Researcher: The target is a phage protein from Bacillaceae, possibly just one domain of it: MGGRPQKEWAIYKGDQFVFMGTTNECAKELGVHPDTIRFYSTPIYKKRLEKRGNLDNSTVVVDLGEVQEND

The starting nanobody, numbered sequentially like the target, is: QVQLQESGGGLVQAGGSLRLSCAASERTLSRYITGWFRQAPGREREFLAQISRTGRVTYYAESVKDRTTISRDNAKNTVYLEMNNLNADDTGIYFCAAARSGSRASEESYDYWGQGTQVTVSS

Structure prediction before any mutation:
């Protein structure tokens, strides 16, 4: 059976790689709701980080495209 | 349940390059984050590189990032490792691995492992 499409993300803390996975996998890894992962990828969130200048403690996600979930 | 097979190992001269391939048996490898590791005699198995399911992002161990490339060709169901400027410290068994879920770029993140392919660098 094929899986549902999901986004894949890479998570960084500052400049440090932390984790790579689907939306659900990243949410589980960080202990947050999947919507929080999606919010971290938005231009609005990135603008907030730029204005604050506090990147060392900030979570940043990079959109890696769509994938299918494993069964 | 996915079976991985490495190929492309063997004897290589110092200063030379290697290109390894990792193929999966019956499942589409593109559904997995895929990585390469190696183990030299008497040492712990060490992470070299990993590539996202789509192939859009890679992550490399600092010690090899300047001379190493991981890539995937999902149409051929294959992931590759290229490493240039080899030296004696690169001798070891090279393993392909696949993660069923997300990865912290660590051995513990990977669920499926190939048997390994020997690479020997002669001086």
């Amino acid at each position: 059976m094929g899986g549902r499409p999901q986004k894949e993300w890479a998570i960084y803390k500052g400049d440090q790689f932390v984790f790579m996975g689907t939306t659900n996998e990243c949410a589980k890894e960080l202990g947050v709701h999947p919507d929080t992962i999606r919010f971290y990828s938005t231009p609005i969130y990135k603008k907030r980080l730029e204005k604050r200048g506090n990147l060392d403690n900030s979570t940043v996600v990079v959109d890696l495209g769509e994938v299918q979930e494993n069964d | 349940q996915v079976q991985l097979q490495e190929s492309g190992g063997g004897l290589v001269q110092a200063g030379g390059s290697l290109r390894l391939s990792c193929a999966a048996s019956e499942r589409t490898l593109s559904r997995y984050i895929t990585g390469w590791f190696r183990q030299a005699p008497g040492r712990e198995r060490e992470f070299l590189a990993q590539i996202s399911r789509t192939g859009r992002v890679t992550y490399y161990a600092e010690s090899v990032k300047d001379r190493t490339t991981i890539s995937r060709d999902n149409a051929k169901n294959t992931v590759y490792l290229e490493m240039n400027n080899l030296n004696a410290d690169d001798t070891g068994i090279y393993f392909c691995a696949a993660a069923r879920s997300g990865s912290r770029a660590s051995e513990e993140s990977y669920d499926y492992w190939g048997q390994g392919t020997q690479v020997t660098v002669s001086s």

Modeller: Every structure and every effect on binding here is computed rather than measured.

Researcher: What would you expect from G102P, in the binder's CDR3?

Modeller: Expect much weaker binding. The backbone of G102 hydrogen-bonds to target E25, and with proline the complex has no reliable placement. Proline lacks an amide hydrogen and restricts the backbone, either of which could spoil that contact.

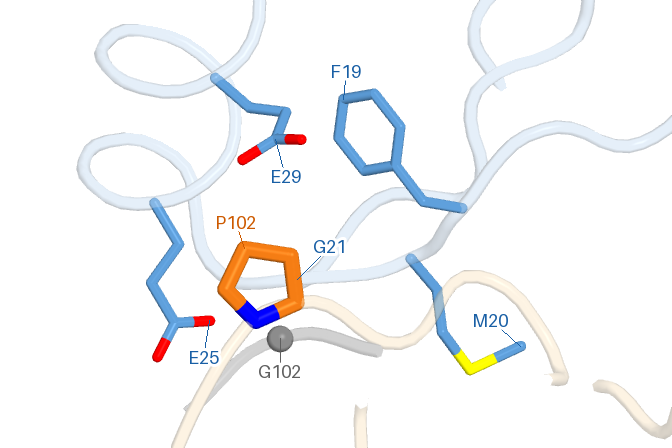
G102P near target M20, E25 and E29, with the old side chain gray, the new one orange and target residues blue. Dashes in these pictures mark polar contacts in a single prediction; the text goes by what most predictions agree on, which may be fewer bonds.

Researcher: Would I33G, in CDR1, make a stronger or weaker binder?

Modeller: Neither; the prediction is comparable to before. I33 rests on target M20, which glycine hardly reaches, and binder R104 and A105 leave target F19 and F17. In possible compensation, binder Q50 meets F17 and T54 hydrogen-bonds to target E8. We keep isoleucine.

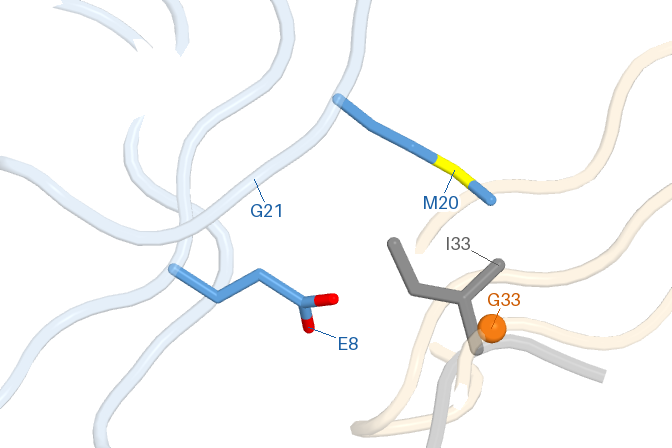
I33G beside target E8, M20 and G21.

Researcher: Do S52R and Y59V together, both in CDR2, raise, lower or preserve binding?

Modeller: They lower predicted binding sharply. S52 sits just off target E8, M20 and L64, while Y59 lies against target F17. The candidate finds no dependable pose. Arginine may be too bulky for serine's space, but the pair cannot tell us which edit is responsible.

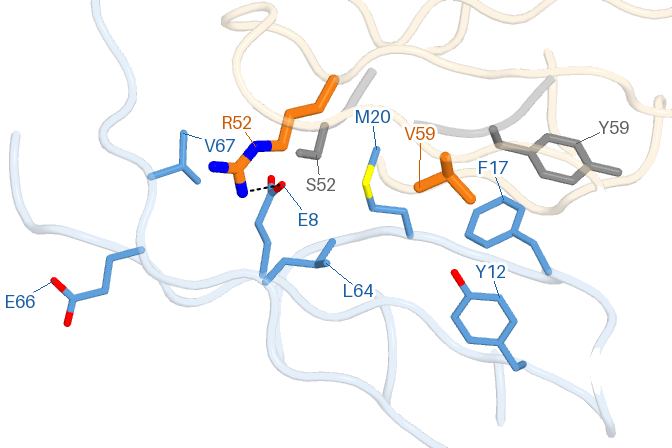
S52R and Y59V with target E8, F17, M20 and L64.

Researcher: Is Y32A, in CDR1, deleterious?

Modeller: Yes, it is predicted to be. Neither tyrosine nor alanine touches the target consistently, so contacts don't explain the loss. The ring may support the binder's own loops.

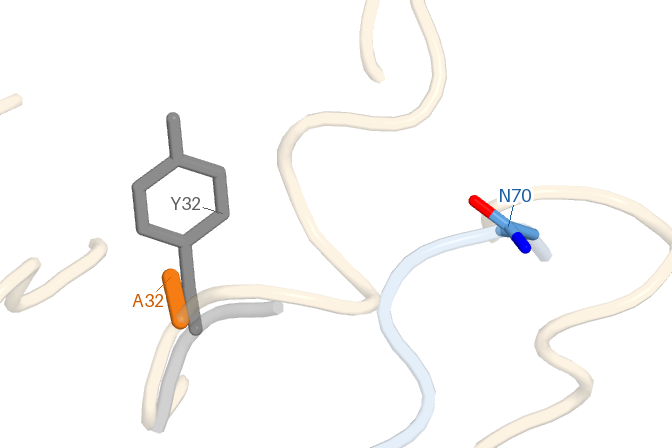
Y32A with target N70.

Researcher: What would you expect from Q50M in CDR2 plus R100Y in CDR3?

Modeller: Expect roughly unchanged binding. Methionine settles against target F17 and M20, which glutamine only grazes. Where R100 skims target E25, tyrosine lies against target N70 and hydrogen-bonds to it and to the D71 backbone. Binder A105 loses F17. The added contacts bring no net benefit, and the starting sequence remains the working design.

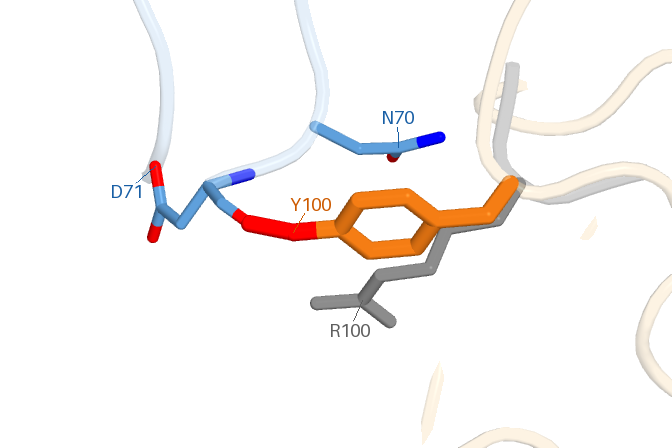
R100Y with target N70 and D71.

Researcher: With R53H in CDR2 and R104Y in CDR3, is the binder stronger or weaker?

Modeller: Far weaker in the prediction. R53 forms salt bridges with target E8 and E25 and leans on V67; R104 pairs with target E29 and lies on F19. After the edits, the complex cannot be placed with confidence. Losing positive charge against an acidic surface might matter, as might fitting in two rings.

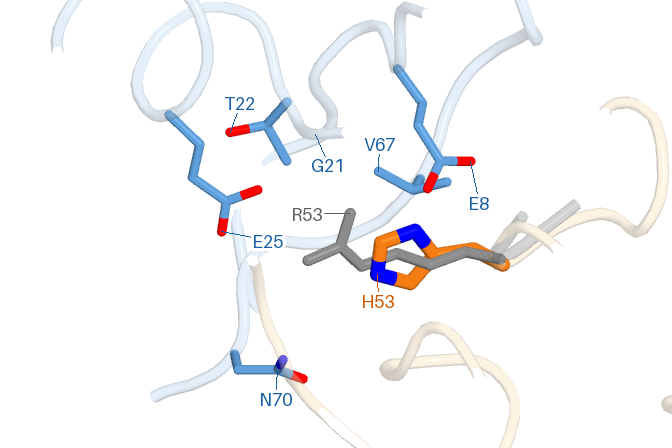
R53H laid onto the earlier design's pose, near target E8, E25 and V67.

Researcher: Does R53T raise, lower or preserve binding?

Modeller: It preserves predicted binding. Threonine gives up the salt bridges and target V67, and binder S101 comes off target E25. But it keeps the backbone hydrogen bond and packing with target E8, and adds a hydrogen bond there. A small polar residue apparently can stand in for the charge. With no gain, R53 stays.

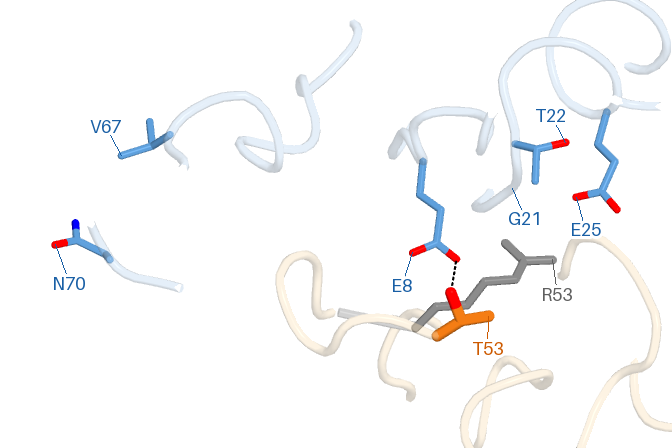
R53T near target E8, E25 and V67.

Researcher: Is R104L deleterious?

Modeller: Yes, severely so in the prediction. Arginine's contacts with target F19 and E29 give way to an uncertain pose. Leucine cannot pair with glutamate, and its branched, greasy side chain may be a poor fit beside that charge.

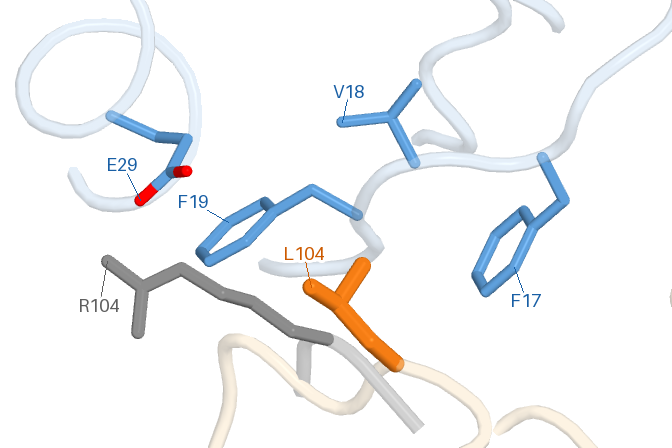
R104L with target F17, F19 and E29.

Researcher: What would you expect from R27K, in CDR1?

Modeller: Expect about the same binding. The charge is conserved, and neither residue holds a lasting contact with the target. Binder R31 picks up target N70, to no evident benefit, so we leave the edit out.

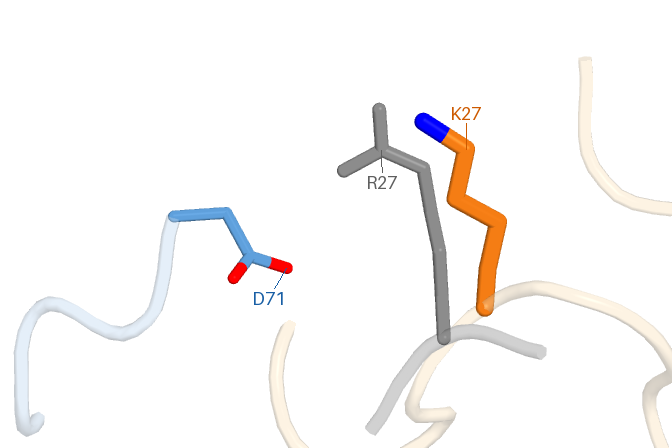
R27K with target D71.

Researcher: Would V57L in CDR2 with Y110F in CDR3 give a stronger or weaker binder?

Modeller: A much stronger one, as modelled, and it becomes the working design. V57 reaches only target L64, whereas the longer leucine spans F17, M20 and L64, a hydrophobic patch on the target's strands. Binder T54 also gains a hydrogen bond and packing with target E8. Binder position 110 has no steady target contact either way, so leucine is the likelier cause, though the edits are not separated.

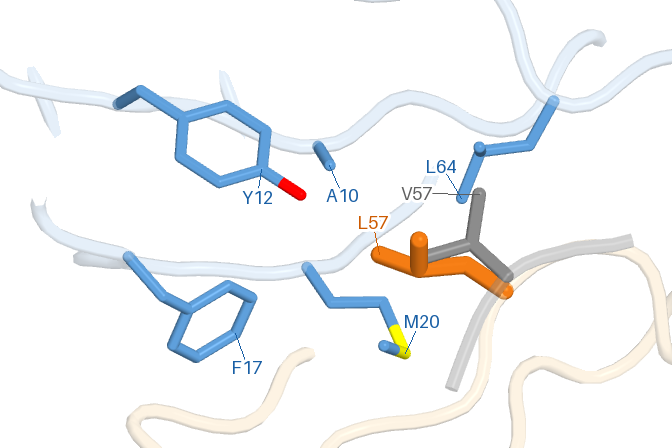
V57L with target F17, M20 and L64.

Researcher: Do I51T in CDR2 and S103E in CDR3 raise, lower or preserve binding?

Modeller: They lower predicted binding, so both are dropped. Binder position 51 only brushes target M20 before and after. S103 makes a backbone-to-backbone hydrogen bond with M20, but glutamate merely skims target V18 and F19. That bond passes to binder G102, which loses target E25. Binder S52 and T54 lose packing too, while L57 and R104 gain contacts with target Y12 and Q16. An acid near an acidic surface may displace the loop, though I51T could contribute.

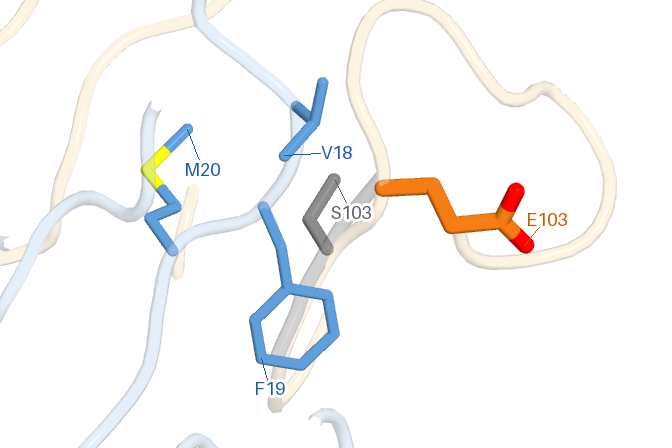
S103E with target V18, F19 and M20.

Researcher: Is R100K with R104S, both in CDR3, deleterious?

Modeller: No, it is predicted to be neutral, and the working design stands. Lysine grazes target E25 just as arginine does. Serine gives up the salt bridge to target E29 and the packing on F19. So that bridge is dispensable in this candidate, and leucine's earlier loss may reflect its shape or greasiness, although the background differs.

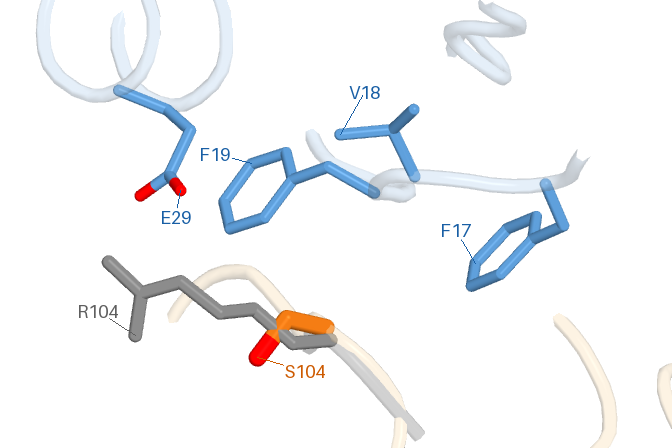
R104S with target F17, F19 and E29.

Researcher: What would you expect from S101T, in CDR3?

Modeller: Expect little change in binding. Both small hydroxyl side chains sit against target E25, and the extra methyl seems to add nothing. Serine stays.

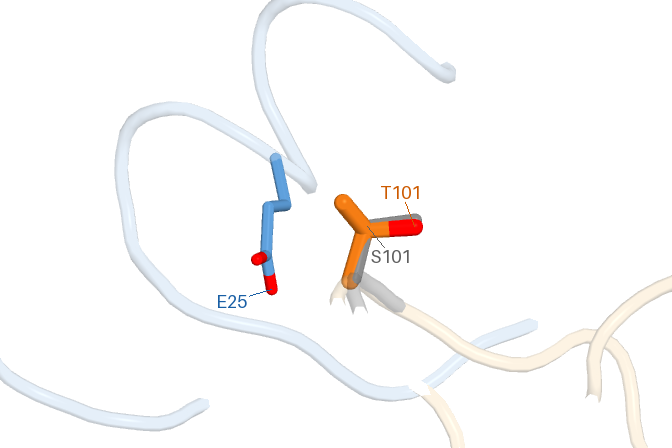
S101T beside target E25.

Researcher: Does S30G, in CDR1, make the binder stronger or weaker?

Modeller: Neither; it is computed to be comparable, and is not adopted. Serine hydrogen-bonds to target N70, while glycine only brushes target V67. A bond to the target's probably mobile tail seems to be worth little.

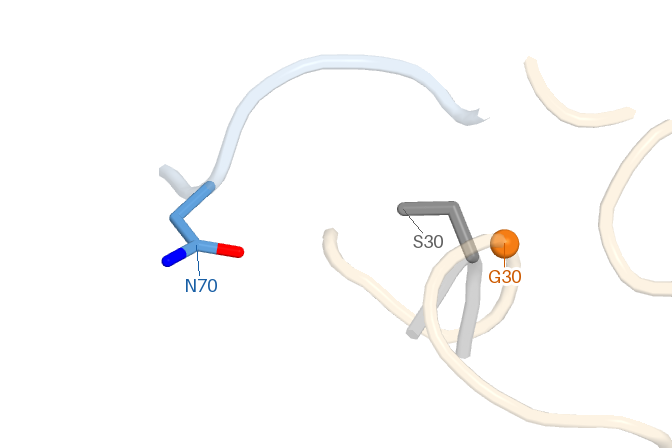
S30G with target N70.

Researcher: Does S103A raise, lower or preserve binding?

Modeller: It raises predicted binding and joins the working design. Alanine keeps the backbone bond with target M20, and binder A105 loses target F17, so no new contact explains the gain. That bond needs no hydroxyl, and a small nonpolar side chain may sit more comfortably along the target's strand.

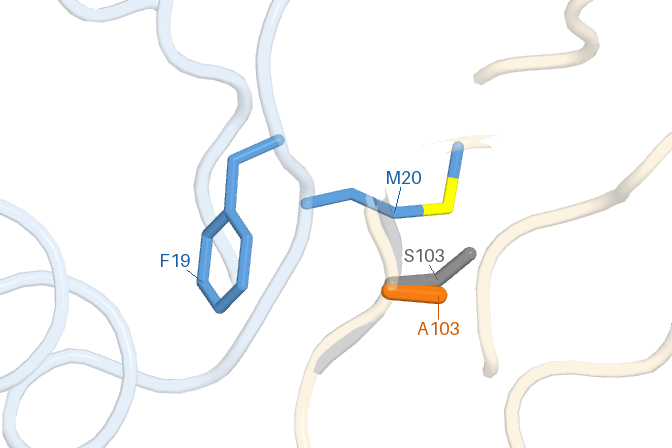
S103A with target F19 and M20.

Researcher: Is L29F, in CDR1, deleterious?

Modeller: Yes, according to the prediction, so leucine stays. Neither residue contacts the target steadily, yet binder T54 loses its hydrogen bonds and packing with target E8, while R31 gains target N70. The larger ring may disturb the binder's internal packing and shift CDR2.

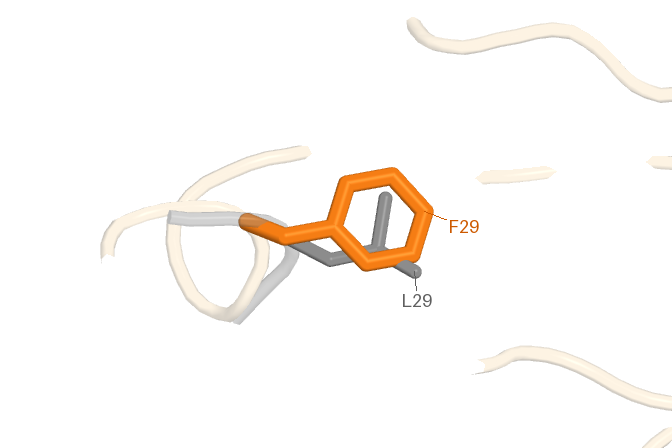
L29F, with no target residue close enough to be drawn.

Researcher: What would you expect from R56P, in CDR2?

Modeller: Expect weaker binding, so we keep arginine. Proline still rests on target L64, but binder T54 loses its bond to the L64 backbone and its packing on target E8, and S52 leaves target M20. Binder L57 gains target W9 and A10, and A105 regains F17, without making up the loss. Proline probably reshapes the turn.

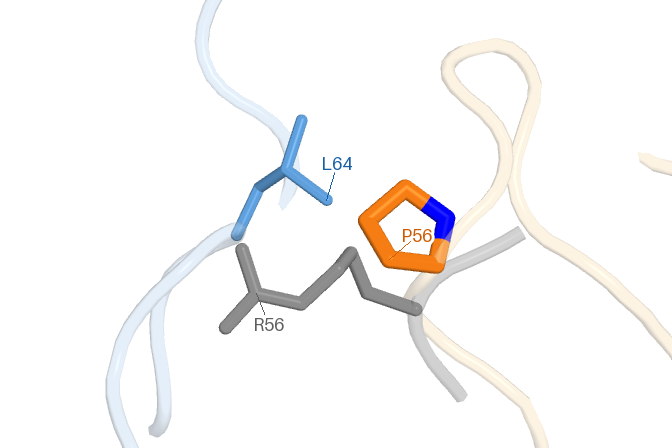
R56P beside target L64.

Researcher: Would R53H alone give a stronger or weaker binder?

Modeller: A far weaker one is predicted, so R53 remains. Histidine hydrogen-bonds to and lies against target E8, but loses the salt bridges and target V67. Threonine makes that same trade harmlessly in the starting design, so charge alone is an unlikely explanation. Here binder S52 also leaves target M20, L57 moves from F17 toward A10, and the bond to the L64 backbone passes from T54 to R56. The ring may push CDR2 out of position.

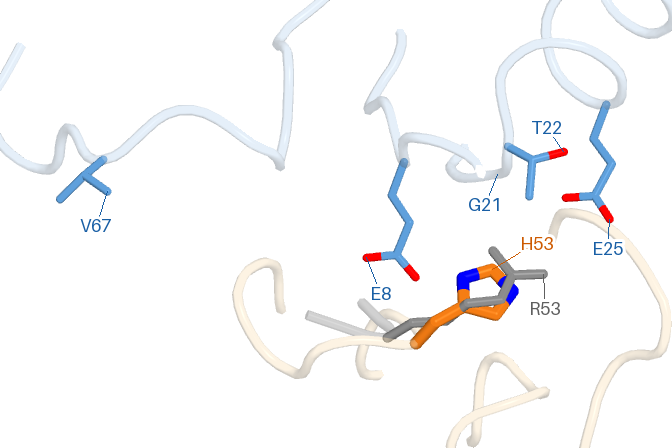
R53H near target E8, E25 and V67.

Researcher: Does Y59V alone raise, lower or preserve binding?

Modeller: It raises predicted binding and is carried forward. Valine lies against target F17 as tyrosine does, so the contacts don't explain the gain. A compact side chain may fit better beside binder L57. This also points to S52R in the earlier pair's loss, though the background has changed.

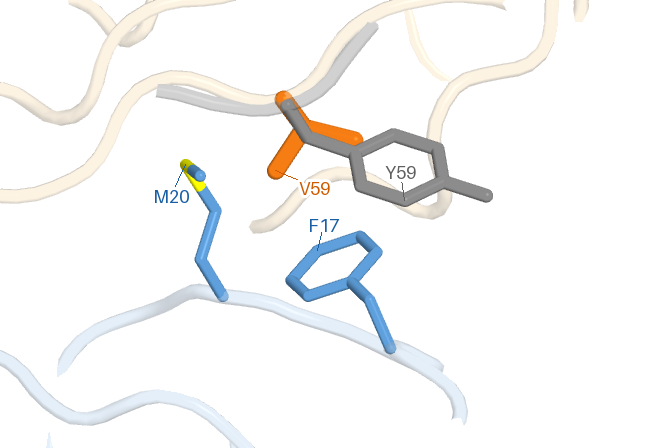
Y59V with target F17 and M20.

Researcher: Which design comes out best overall?

Modeller: The one carrying V57L, Y59V, S103A and Y110F, which has a confidently modelled interface and is predicted to bind much more strongly than the start: QVQLQESGGGLVQAGGSLRLSCAASERTLSRYITGWFRQAPGREREFLAQISRTGRLTVYAESVKDRTTISRDNAKNTVYLEMNNLNADDTGIYFCAAARSGARASEESFDYWGQGTQVTVSS

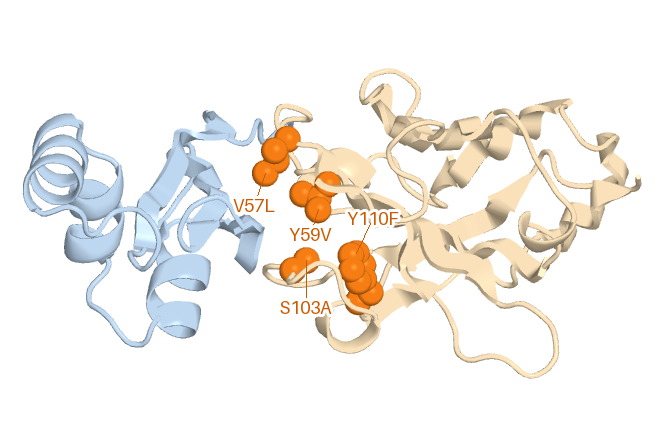
The whole final complex, with the target pale blue, the binder pale orange and side chains that differ from the start as orange spheres.

Researcher: What does this target want from a binder?

Modeller: The predictions favor nonpolar cover for target F17, M20 and L64. Leucine at binder position 57 spans that patch and valine at 59 meets F17, while I33, Q50 and S52 surround M20.

They also favor polar partners for the target's glutamates. Binder R53 and T54 hold E8, and T54 bonds to the L64 backbone; position 53 accepts arginine or threonine. In CDR3, a small hydroxyl residue at 101 and glycine at 102 meet target E25, and alanine at 103 pairs backbones with M20. R104 reaches target E29, though serine is tolerated alongside R100K.

They disfavor proline at binder positions 56 and 102, histidine at 53 and leucine at 104. Arginine at 52 and glutamate at 103 are suspect, but appear only in paired edits. Binder L29 and Y32 are best kept despite having no steady target contact, and extra contacts with the target's tail bring no predicted gain.